# Side-chain chemistry of a minibinder against an Orientia TPR repeat protein

The target, a TPR repeat family protein from Orientia tsutsugamushi, presents a helical surface where nonpolar side chains lie among charged and polar groups. A binder must cover the former without stranding the latter away from water or a partner. The structures and binding changes described here are all computed predictions, not measurements.

Target sequence: MLLIDNYDIAIKHKPDLAEAYMNKGVALRKLGQHQEAIKKFNLAIKYQPGFAEAYMNKGDTLKQLGQREKAIKNFELAIKYNPGLIAPYISNVLKKLEMQ

Starting binder, 88 residues: SALEAEIARLEAELRRLARIIFRLLADYEAAKNKSKALAAKLLKEAVRYDVKFSEVFRKYRRVRRALREANGLPPDPDDLADDDDDLD

The two are predicted to dock like this:
């Protein structure tokens, strides 16, 4: 096995890069740049396909854009990969709505 | 294994319940500025499904703890967050 093959393996499995794209997407969403945020969440998912947090953030951004069915699909994928991430999100959303 | 099959069943139920809750929330957003009565009904229904979601999620965490113990793994702190011996 050549050293080049080890670099190729490391490049394909870059969780640090996926997290960086996810964090950039979150920052873009906070700036109101929802379409650009989705592009970063897609890159995060490309580099880590089971990244539940990226699916959740993409779903939330799609919901804010009014893209209901796409948002639901991404929330379902977030649950597939980490149900514990979604439970507090749902509870917090409902608590906020009930306070009104 | 039996524990793994139960986890898969619980994950499927969690996905089903969450799909219902998120659809109700999306319908709530569409209704909230058009009909306060419909919006209130939709929110009440979403809360009712969240109660069931929470019950299924607690069972999922208990089964996951049992599976980790059976595999010789330490408890996952995330599975222990809601233990309260004073609640029935």
């Amino acid at each position: 096995m050549l050293l080049i093959d080890n670099y190729d393996i490391a490049i394909k499995h870059k969780p640090d890069l996926a997290e960086a794209y996810m964090n950039k997407g979150v920052a873009l969403r906070k700036l109101g740049q929802h379409q650009e945020a989705i592009k970063k969440f897609n890159l995060a998912i490309k580099y880590q396909p089971g990244f539940a947090e990226a699916y959740m953030n993409k779903g939330d951004t799609l919901k804010q854009l009014g893209q209901r069915e796409k948002a639901i699909k991404n929330f379902e994928l977030a649950i597939k990969y980490n149900p514990g991430l979604i439970a507090p999100y749902i509870s917090n959303v409902l608590k906020k709505l009930e306070m009104q | 294994s039996a524990l793994e099959a139960e986890i898969a069943r619980l994950e499927a139920e969690l996905r089903r319940l969450a799909r219902i809750i998120f659809r109700l929330l999306a319908d709530y957003e569409a209704a909230k500025n058009k009909s306060k009565a419909l919006a209130a009904k939709l929110l009440k229904e979403a809360v009712r499904y969240d109660v069931k979601f929470s019950e299924v999620f607690r069972k999922y965490r208990r089964v996951r703890r049992a599976l980790r113990e059976a595999n010789g793994l330490p408890p996952d702190p995330d599975d222990l967050a809601d233990d309260d011996d004073d609640l029935d």

The binder meets the target with two helices. Helix 1 places Phe22 against target Phe75, Tyr89 and Ile90, while helix 2 runs from target Glu98 to Pro83. Mutations always refer to the binder. Each variant is built on and compared with the template, the best design so far.

## 1. Ser54Gln

Predicted binding by the Ser54Gln variant surpasses that of the template. Ser54, on helix 2, has no steady target contact. The longer glutamine rests against target Ala87 and hydrogen-bonds to its backbone and to Ser91. Added reach probably helps, although hydrogen bonding cannot be separated here from simply filling space. Gln54 is carried forward.

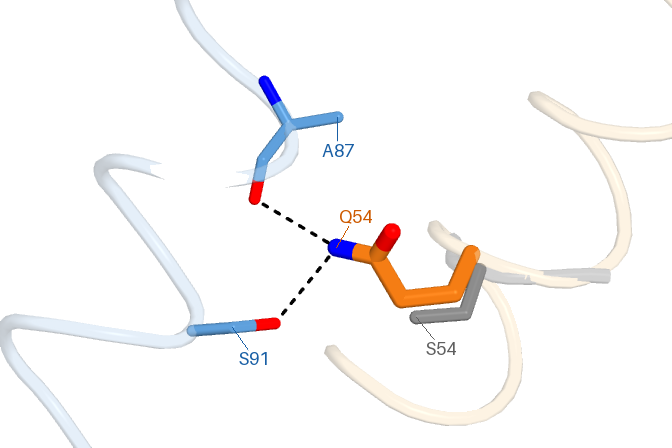
Ser54Gln beside target Ala87 and Ser91, with the old side chain gray, the new one orange and target residues blue. Each close-up shows one of several predicted models, with close polar atoms joined by dashes; a bond that most other predictions lack is treated as absent in the text.

## 2. Ile21Val/Arg23Lys/Asp50Phe

Ile21Val/Arg23Lys/Asp50Phe is predicted to reduce binding sharply. The binder adopts a different pose. Val21 still meets target Ile90, but Lys23 loses the arginine's salt bridge to Glu69 and its contact with Ile72. Binder Asp50 lies against target Ile90 and Leu94 and hydrogen-bonds to Ser91, whereas Phe50 meets Met56, Ile86, Tyr89 and Ile90. A bulky ring replacing a small polar group may force the shift, though no mutation is isolated. The template stays.

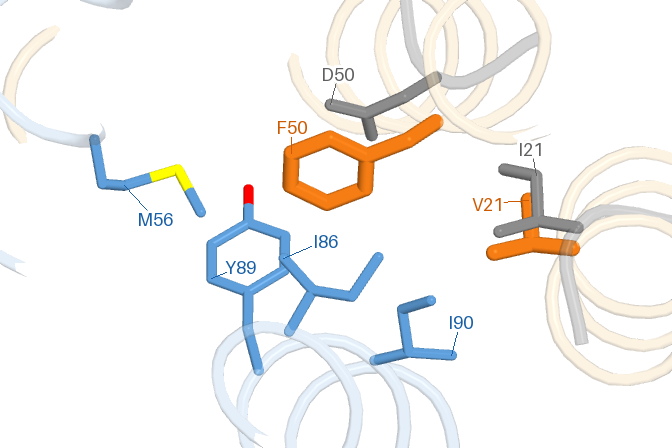
Asp50Phe and Ile21Val with target Met56, Ile86, Tyr89 and Ile90, the old binder overlaid on the new pose.

## 3. Asp78Met

The Asp78Met variant's predicted engagement with the target remains steady. Asp78, in a binder loop, only grazes target Asn82, while methionine settles against Gly84. Binder Arg19 also gains packing with target Glu76. A flexible side chain on a loop may offer too little to matter, and the mutation is not kept.

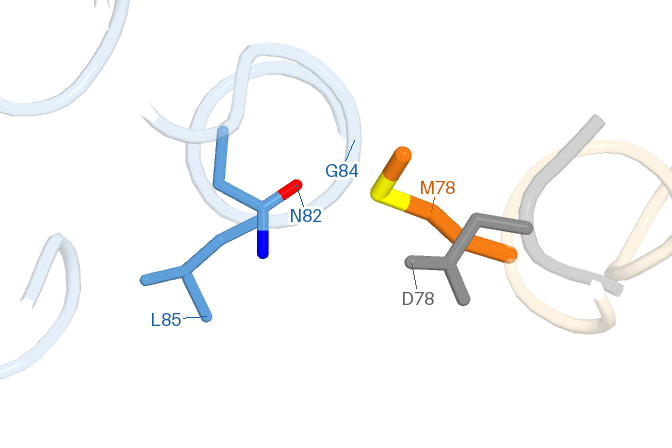
Asp78Met near target Asn82, Gly84 and Leu85.

## 4. Glu45Arg/Gln54Ser/Pro77Glu

Modelled binding by the Glu45Arg/Gln54Ser/Pro77Glu variant trails that of the template. Binder positions 45, on helix 2, and 77, in a loop, have no steady target contact before or after. Returning to Ser54 removes the hydrogen bonds to target Ala87 and Ser91, leaving only a faint touch on Ser91. Given variant 1, this reversion is the likeliest cause. The template is unchanged.

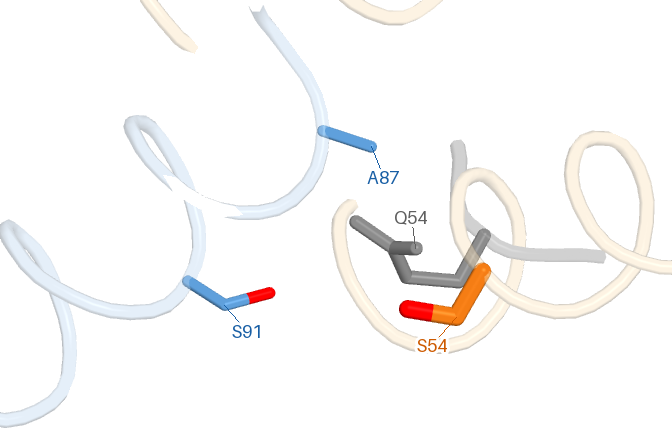
Gln54Ser beside target Ala87 and Ser91.

## 5. Leu25Val/Phe53Val/Phe57Trp

For Leu25Val/Phe53Val/Phe57Trp, the prediction is reduced binding. On helix 1, Val25 meets target Leu97 in place of Leu94, which binder Ile21 picks up. On helix 2, Val53 keeps target Ala87 but loses Ile90, and Trp57 keeps Gly84 and Ala87 but loses Pro83. All the replacements are hydrophobic, suggesting that this surface is sensitive to shape as well as polarity. None is retained.

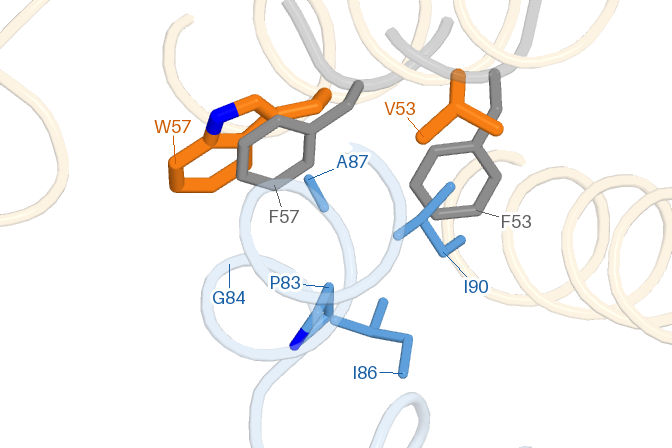
Phe57Trp and Phe53Val with target Pro83, Gly84, Ile86, Ala87 and Ile90.

## 6. Glu11Asn

The Glu11Asn variant's engagement with the target is expected to intensify. Glu11, on helix 1, makes no steady contact, whereas asparagine hydrogen-bonds to the backbone of target Ile79 and Lys80. Its amide can donate hydrogen bonds to the carbonyls at the end of a helix, which a carboxylate cannot, and this plausibly explains the gain. Binder Arg15 also gains contact with target Glu76 and Lys80, and binder Phe22 with Ile72. Asn11 joins the template.

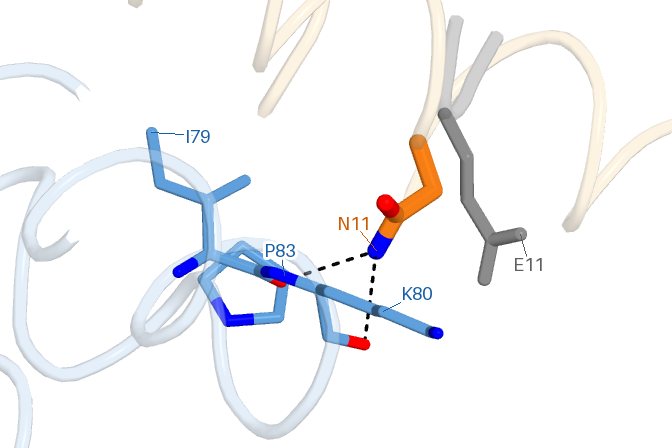
Glu11Asn beside target Ile79, Lys80 and Pro83.

## 7. Phe22Trp/Asp27Gln/Asp50Ser

Computed binding by the Phe22Trp/Asp27Gln/Asp50Ser variant falls far below that of the template. Trp22 keeps the phenylalanine's partners and adds target Ile79 and Ile86, but Gln27 gives up the salt bridge to Arg68. Ser50 only brushes target Ile90 and Leu94, and both it and binder Gln54 lose hydrogen bonding to Ser91. A crowded ring or the weakened polar patch could be responsible, but these effects are not separated. The template stands.

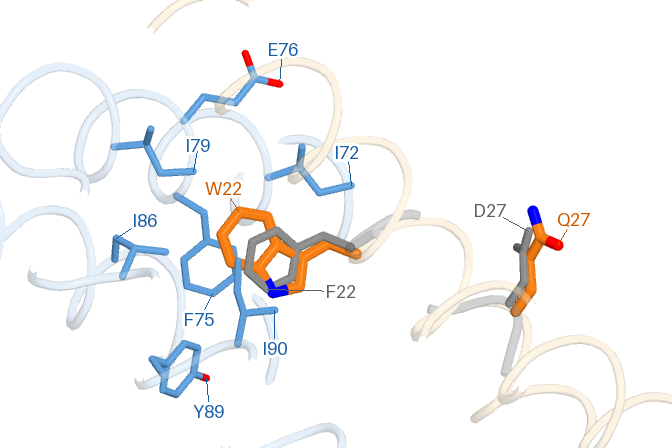
Phe22Trp and Asp27Gln with target Ile72, Phe75, Glu76, Ile79, Ile86, Tyr89 and Ile90.

## 8. Tyr28Trp

Tyr28Trp is predicted to leave binding essentially unchanged. Either ring at this helix 1 position lies against target Leu97, and elsewhere binder Asn11 gains packing with target Lys80. The larger indole finds no new partner, which may be why it adds nothing. Tyr28 remains.

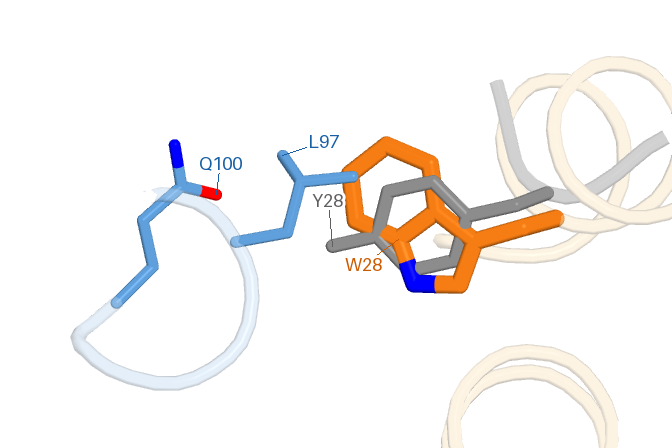
Tyr28Trp near target Leu97 and Gln100.

## 9. Asn11Phe

The Asn11Phe variant's modelled engagement with the target fades markedly. Phenylalanine touches target Ile79, Lys80 and Pro83 but cannot supply the asparagine's hydrogen bonds to the backbone. Binder Leu14 also loses target Pro83, and binder Arg15 loses Glu76 and Ile79. The ring appears both to remove a polar anchor and to displace its neighbors, so Asn11 stays.

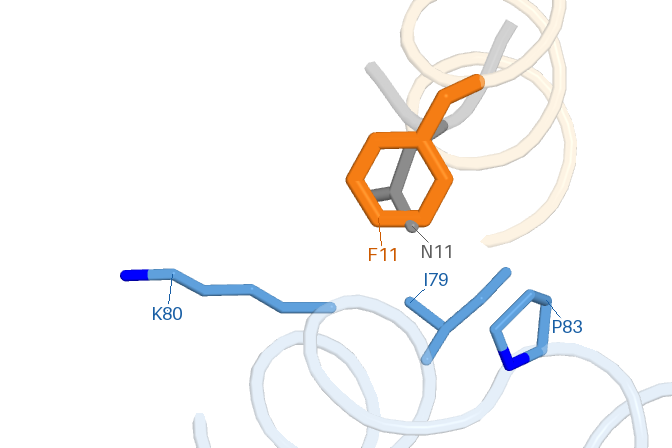
Asn11Phe beside target Ile79, Lys80 and Pro83.

## 10. Arg15Val

Predicted binding by the Arg15Val variant is weaker than that of the template. On helix 1, valine meets the same target residues as arginine: Glu76, Ile79 and Lys80. Binder Ala18 gains contact with Ile79, but Asn11 loses its hydrogen bond to that residue's backbone, and binder Arg19 and Arg23 part from target Ile72. The short, branched side chain may seat the helix differently. Arg15 is retained.

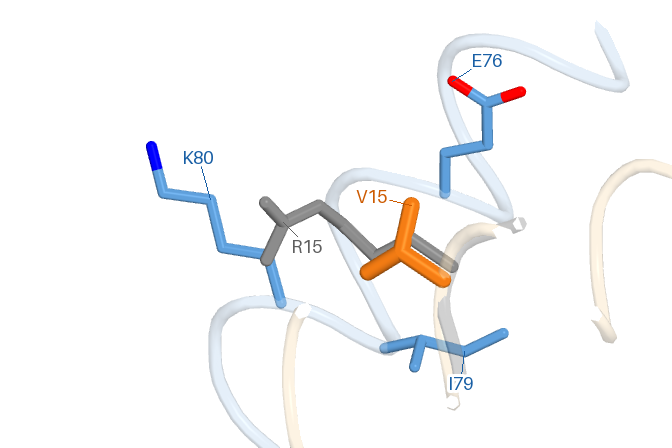
Arg15Val with target Glu76, Ile79 and Lys80.

## 11. Leu14Phe

The prediction for Leu14Phe is a reduction in binding. Leu14, on helix 1, rests on target Pro83, and phenylalanine extends that contact to Ile79. However, binder Asn11 loses its hydrogen bond to the Ile79 backbone, and binder Arg15 loses target Glu76 and Ile79. As in variant 9, an aromatic ring here seems to gain contact at its neighbors' expense. The template keeps Leu14.

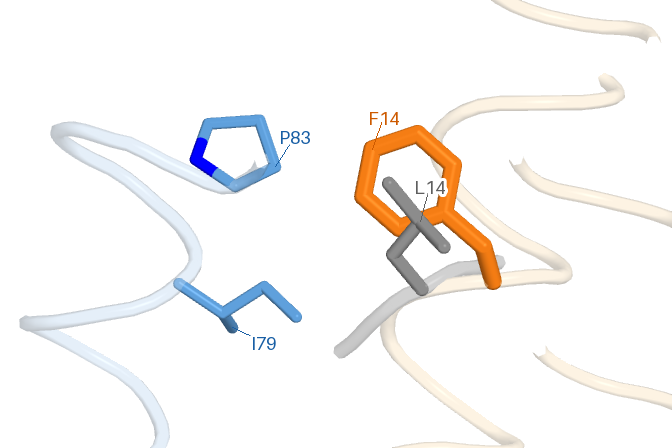
Leu14Phe beside target Ile79 and Pro83.

## 12. Gln54Asn

The Gln54Asn variant's engagement with the target is expected to hold steady. Asparagine, shorter by a methylene, only skims target Ala87 and Ser91 and loses the hydrogen bonds to them. The contacts do not explain this tolerance, which warns against crediting the gain in variant 1 to those bonds alone. Gln54 is kept.

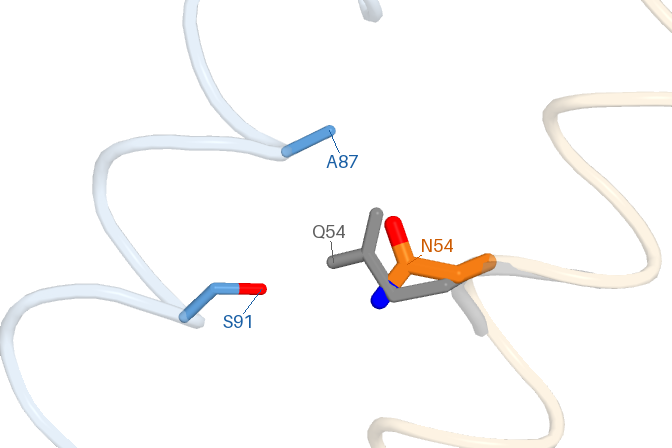
Gln54Asn beside target Ala87 and Ser91.

## 13. Ala18Gly/Val47Lys/Asp50Asn

Modelled binding by the Ala18Gly/Val47Lys/Asp50Asn variant exceeds that of the template. On helix 2, Lys47 keeps the valine's contact with target Leu94 and turns simple contact with Glu98 into a salt bridge. Asn50 preserves the aspartate's contacts with target Ile90 and Leu94 and its hydrogen bond to Ser91. On helix 1, Ala18 lightly touches target Ile79 and Ile90, and Gly18 only Ile79.

Elsewhere, binder Phe22 trades target Ile72 for Ile86, while binder Arg15 loses Glu76 and Leu25 loses Leu94. The new ion pair and the removal of a charge beside nonpolar residues are both plausible benefits, but neither is isolated. All three mutations enter the template.

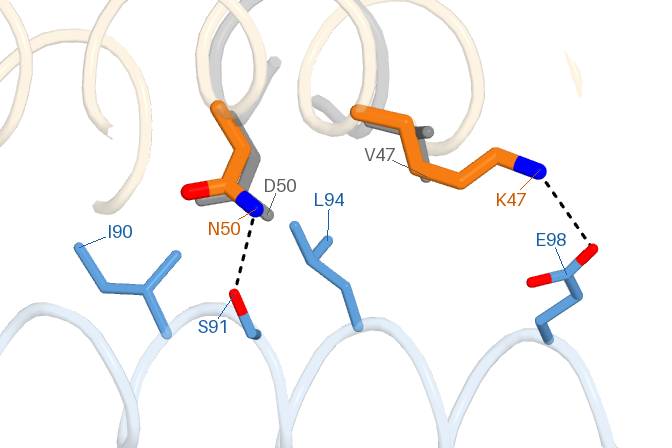
Asp50Asn and Val47Lys with target Ile90, Ser91, Leu94 and Glu98.

## 14. Leu14Phe/Tyr28Phe/Lys47Arg

Leu14Phe/Tyr28Phe/Lys47Arg is predicted to reduce binding greatly. Phe28 still meets target Leu97, and Arg47 keeps both Leu94 and the salt bridge to Glu98. Phe14 again extends to target Ile79, while binder Asn11 loses its hydrogen bond to the Lys80 backbone and binder Arg15 loses Ile79. Variant 11 makes Leu14Phe a likely contributor, though it may not account for the whole drop. The template is unchanged.

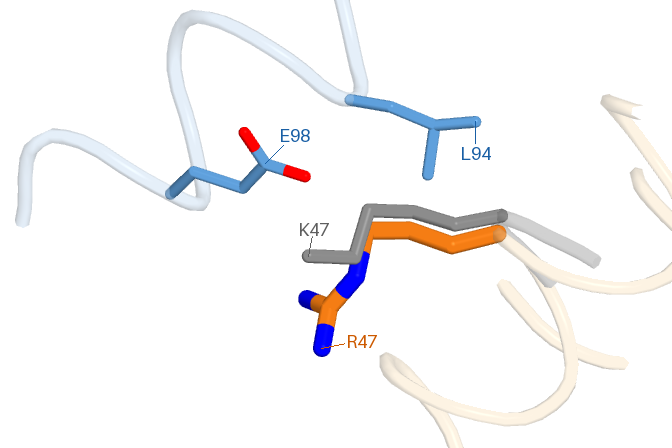
Lys47Arg beside target Leu94 and Glu98.

## 15. Asp27Trp

The Asp27Trp variant's computed engagement with the target stays level. Tryptophan gives up the aspartate's salt bridge to target Arg68 and finds no steady partner. Binder Arg23 also no longer sits close to the like charge of Arg68. Either this helix 1 salt bridge contributes little or reduced repulsion offsets its loss. Asp27 remains.

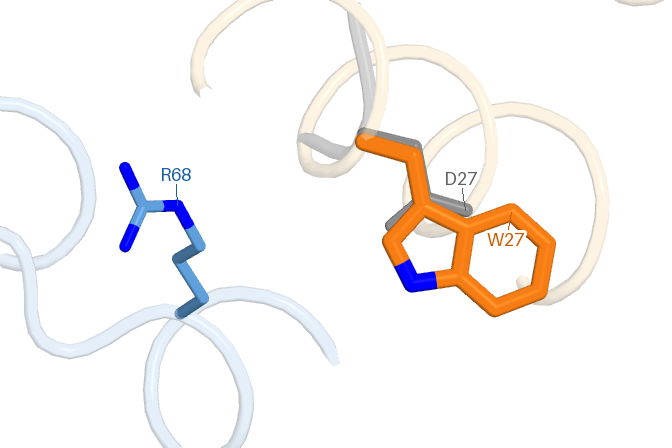
Asp27Trp near target Arg68.

## 16. Leu14Val/Tyr28Arg/Ala46Met

Predicted binding by the Leu14Val/Tyr28Arg/Ala46Met variant lags far behind that of the template. Val14 reaches target Pro83 and Ile79 only faintly, while Arg28 maintains contact with Leu97. On helix 2, Met46 presses against target Leu94, which alanine only grazes. Binder Leu25 and Leu43 gain target Val93 and Glu98, respectively, but binder Asn50 loses its hydrogen bond to Ser91. That loss and the thinner cover over Pro83 are possible causes. None of the mutations is kept.

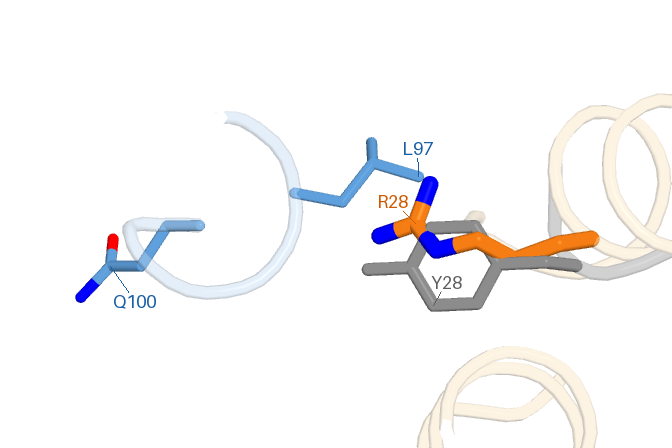
Tyr28Arg near target Leu97 and Gln100.

## 17. Arg23Asn/Gln54Lys/Phe57His

Arg23Asn/Gln54Lys/Phe57His is predicted to make little difference to binding. Asn23 keeps target Ile72, gives up the salt bridge to Glu69, and replaces like-charge proximity to Arg68 with hydrogen bonding. Lys54 loses the glutamine's hydrogen bonds and just brushes target Ser91. His57 keeps target Pro83 and hydrogen-bonds to the Gly84 backbone but loses Ala87. Binder Phe22 and Leu25 gain target Ile72 and Val93, respectively. Gains and losses may cancel, and the template stays.

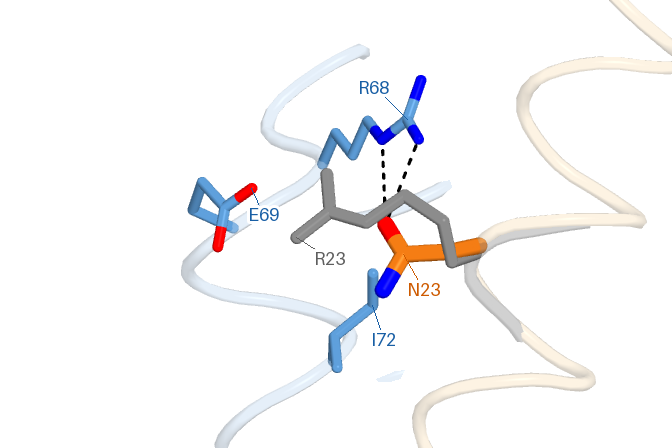
Arg23Asn with target Arg68, Glu69 and Ile72.

## The final design and what the target favors

The best design overall is variant 13, which differs from the start by Glu11Asn/Ala18Gly/Val47Lys/Asp50Asn/Ser54Gln. Its predicted binding is far better than that of the starting design, and its interface is modelled with confidence.

Final sequence: SALEAEIARLNAELRRLGRIIFRLLADYEAAKNKSKALAAKLLKEAKRYNVKFQEVFRKYRRVRRALREANGLPPDPDDLADDDDDLD

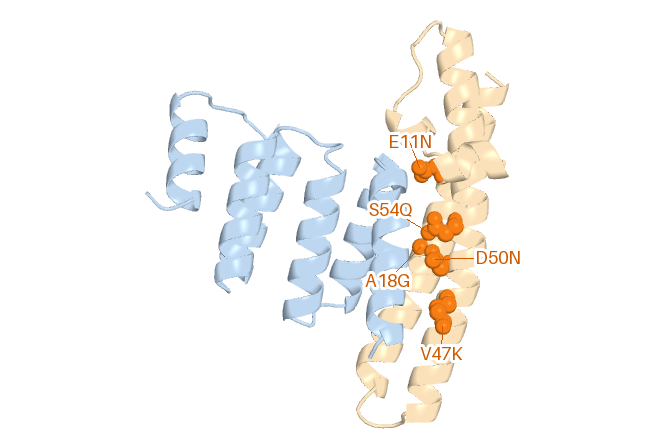
The final complex, with the target pale blue, the binder pale orange and side chains that differ from the start as orange spheres.

The predictions favor a fitted hydrophobic center. Binder Phe22 covers target Phe75, Ile86, Tyr89 and Ile90, supported by Ile21 and Phe53 at Ile90. Binder Leu14, Phe57 and Tyr60 surround target Pro83, while Tyr28 and Leu43 cover Leu97. Position 28 tolerates either tyrosine or tryptophan.

Around this center, the predictions favor polar side chains matched to nearby partners. The clearest case is binder Asn11, a small hydrogen-bond donor facing the backbone of target Ile79 and Lys80, with the long Arg15 alongside. At position 54, glutamine is preferred to serine, and asparagine does about as well as glutamine. Asn50 beside target Ser91 and Lys47 opposite Glu98 are favored as part of a set with Gly18. The salt bridge from binder Asp27 to target Arg68 appears dispensable.

The predictions argue against phenylalanine at binder positions 11 and 14 and valine at 15. Less certainly, because other mutations accompany these changes, they discourage shrinking Leu14 or Phe53, enlarging Phe22, and losing the hydrogen bond from position 50 to target Ser91. Added bulk is disfavored wherever it disturbs the neighboring polar contacts.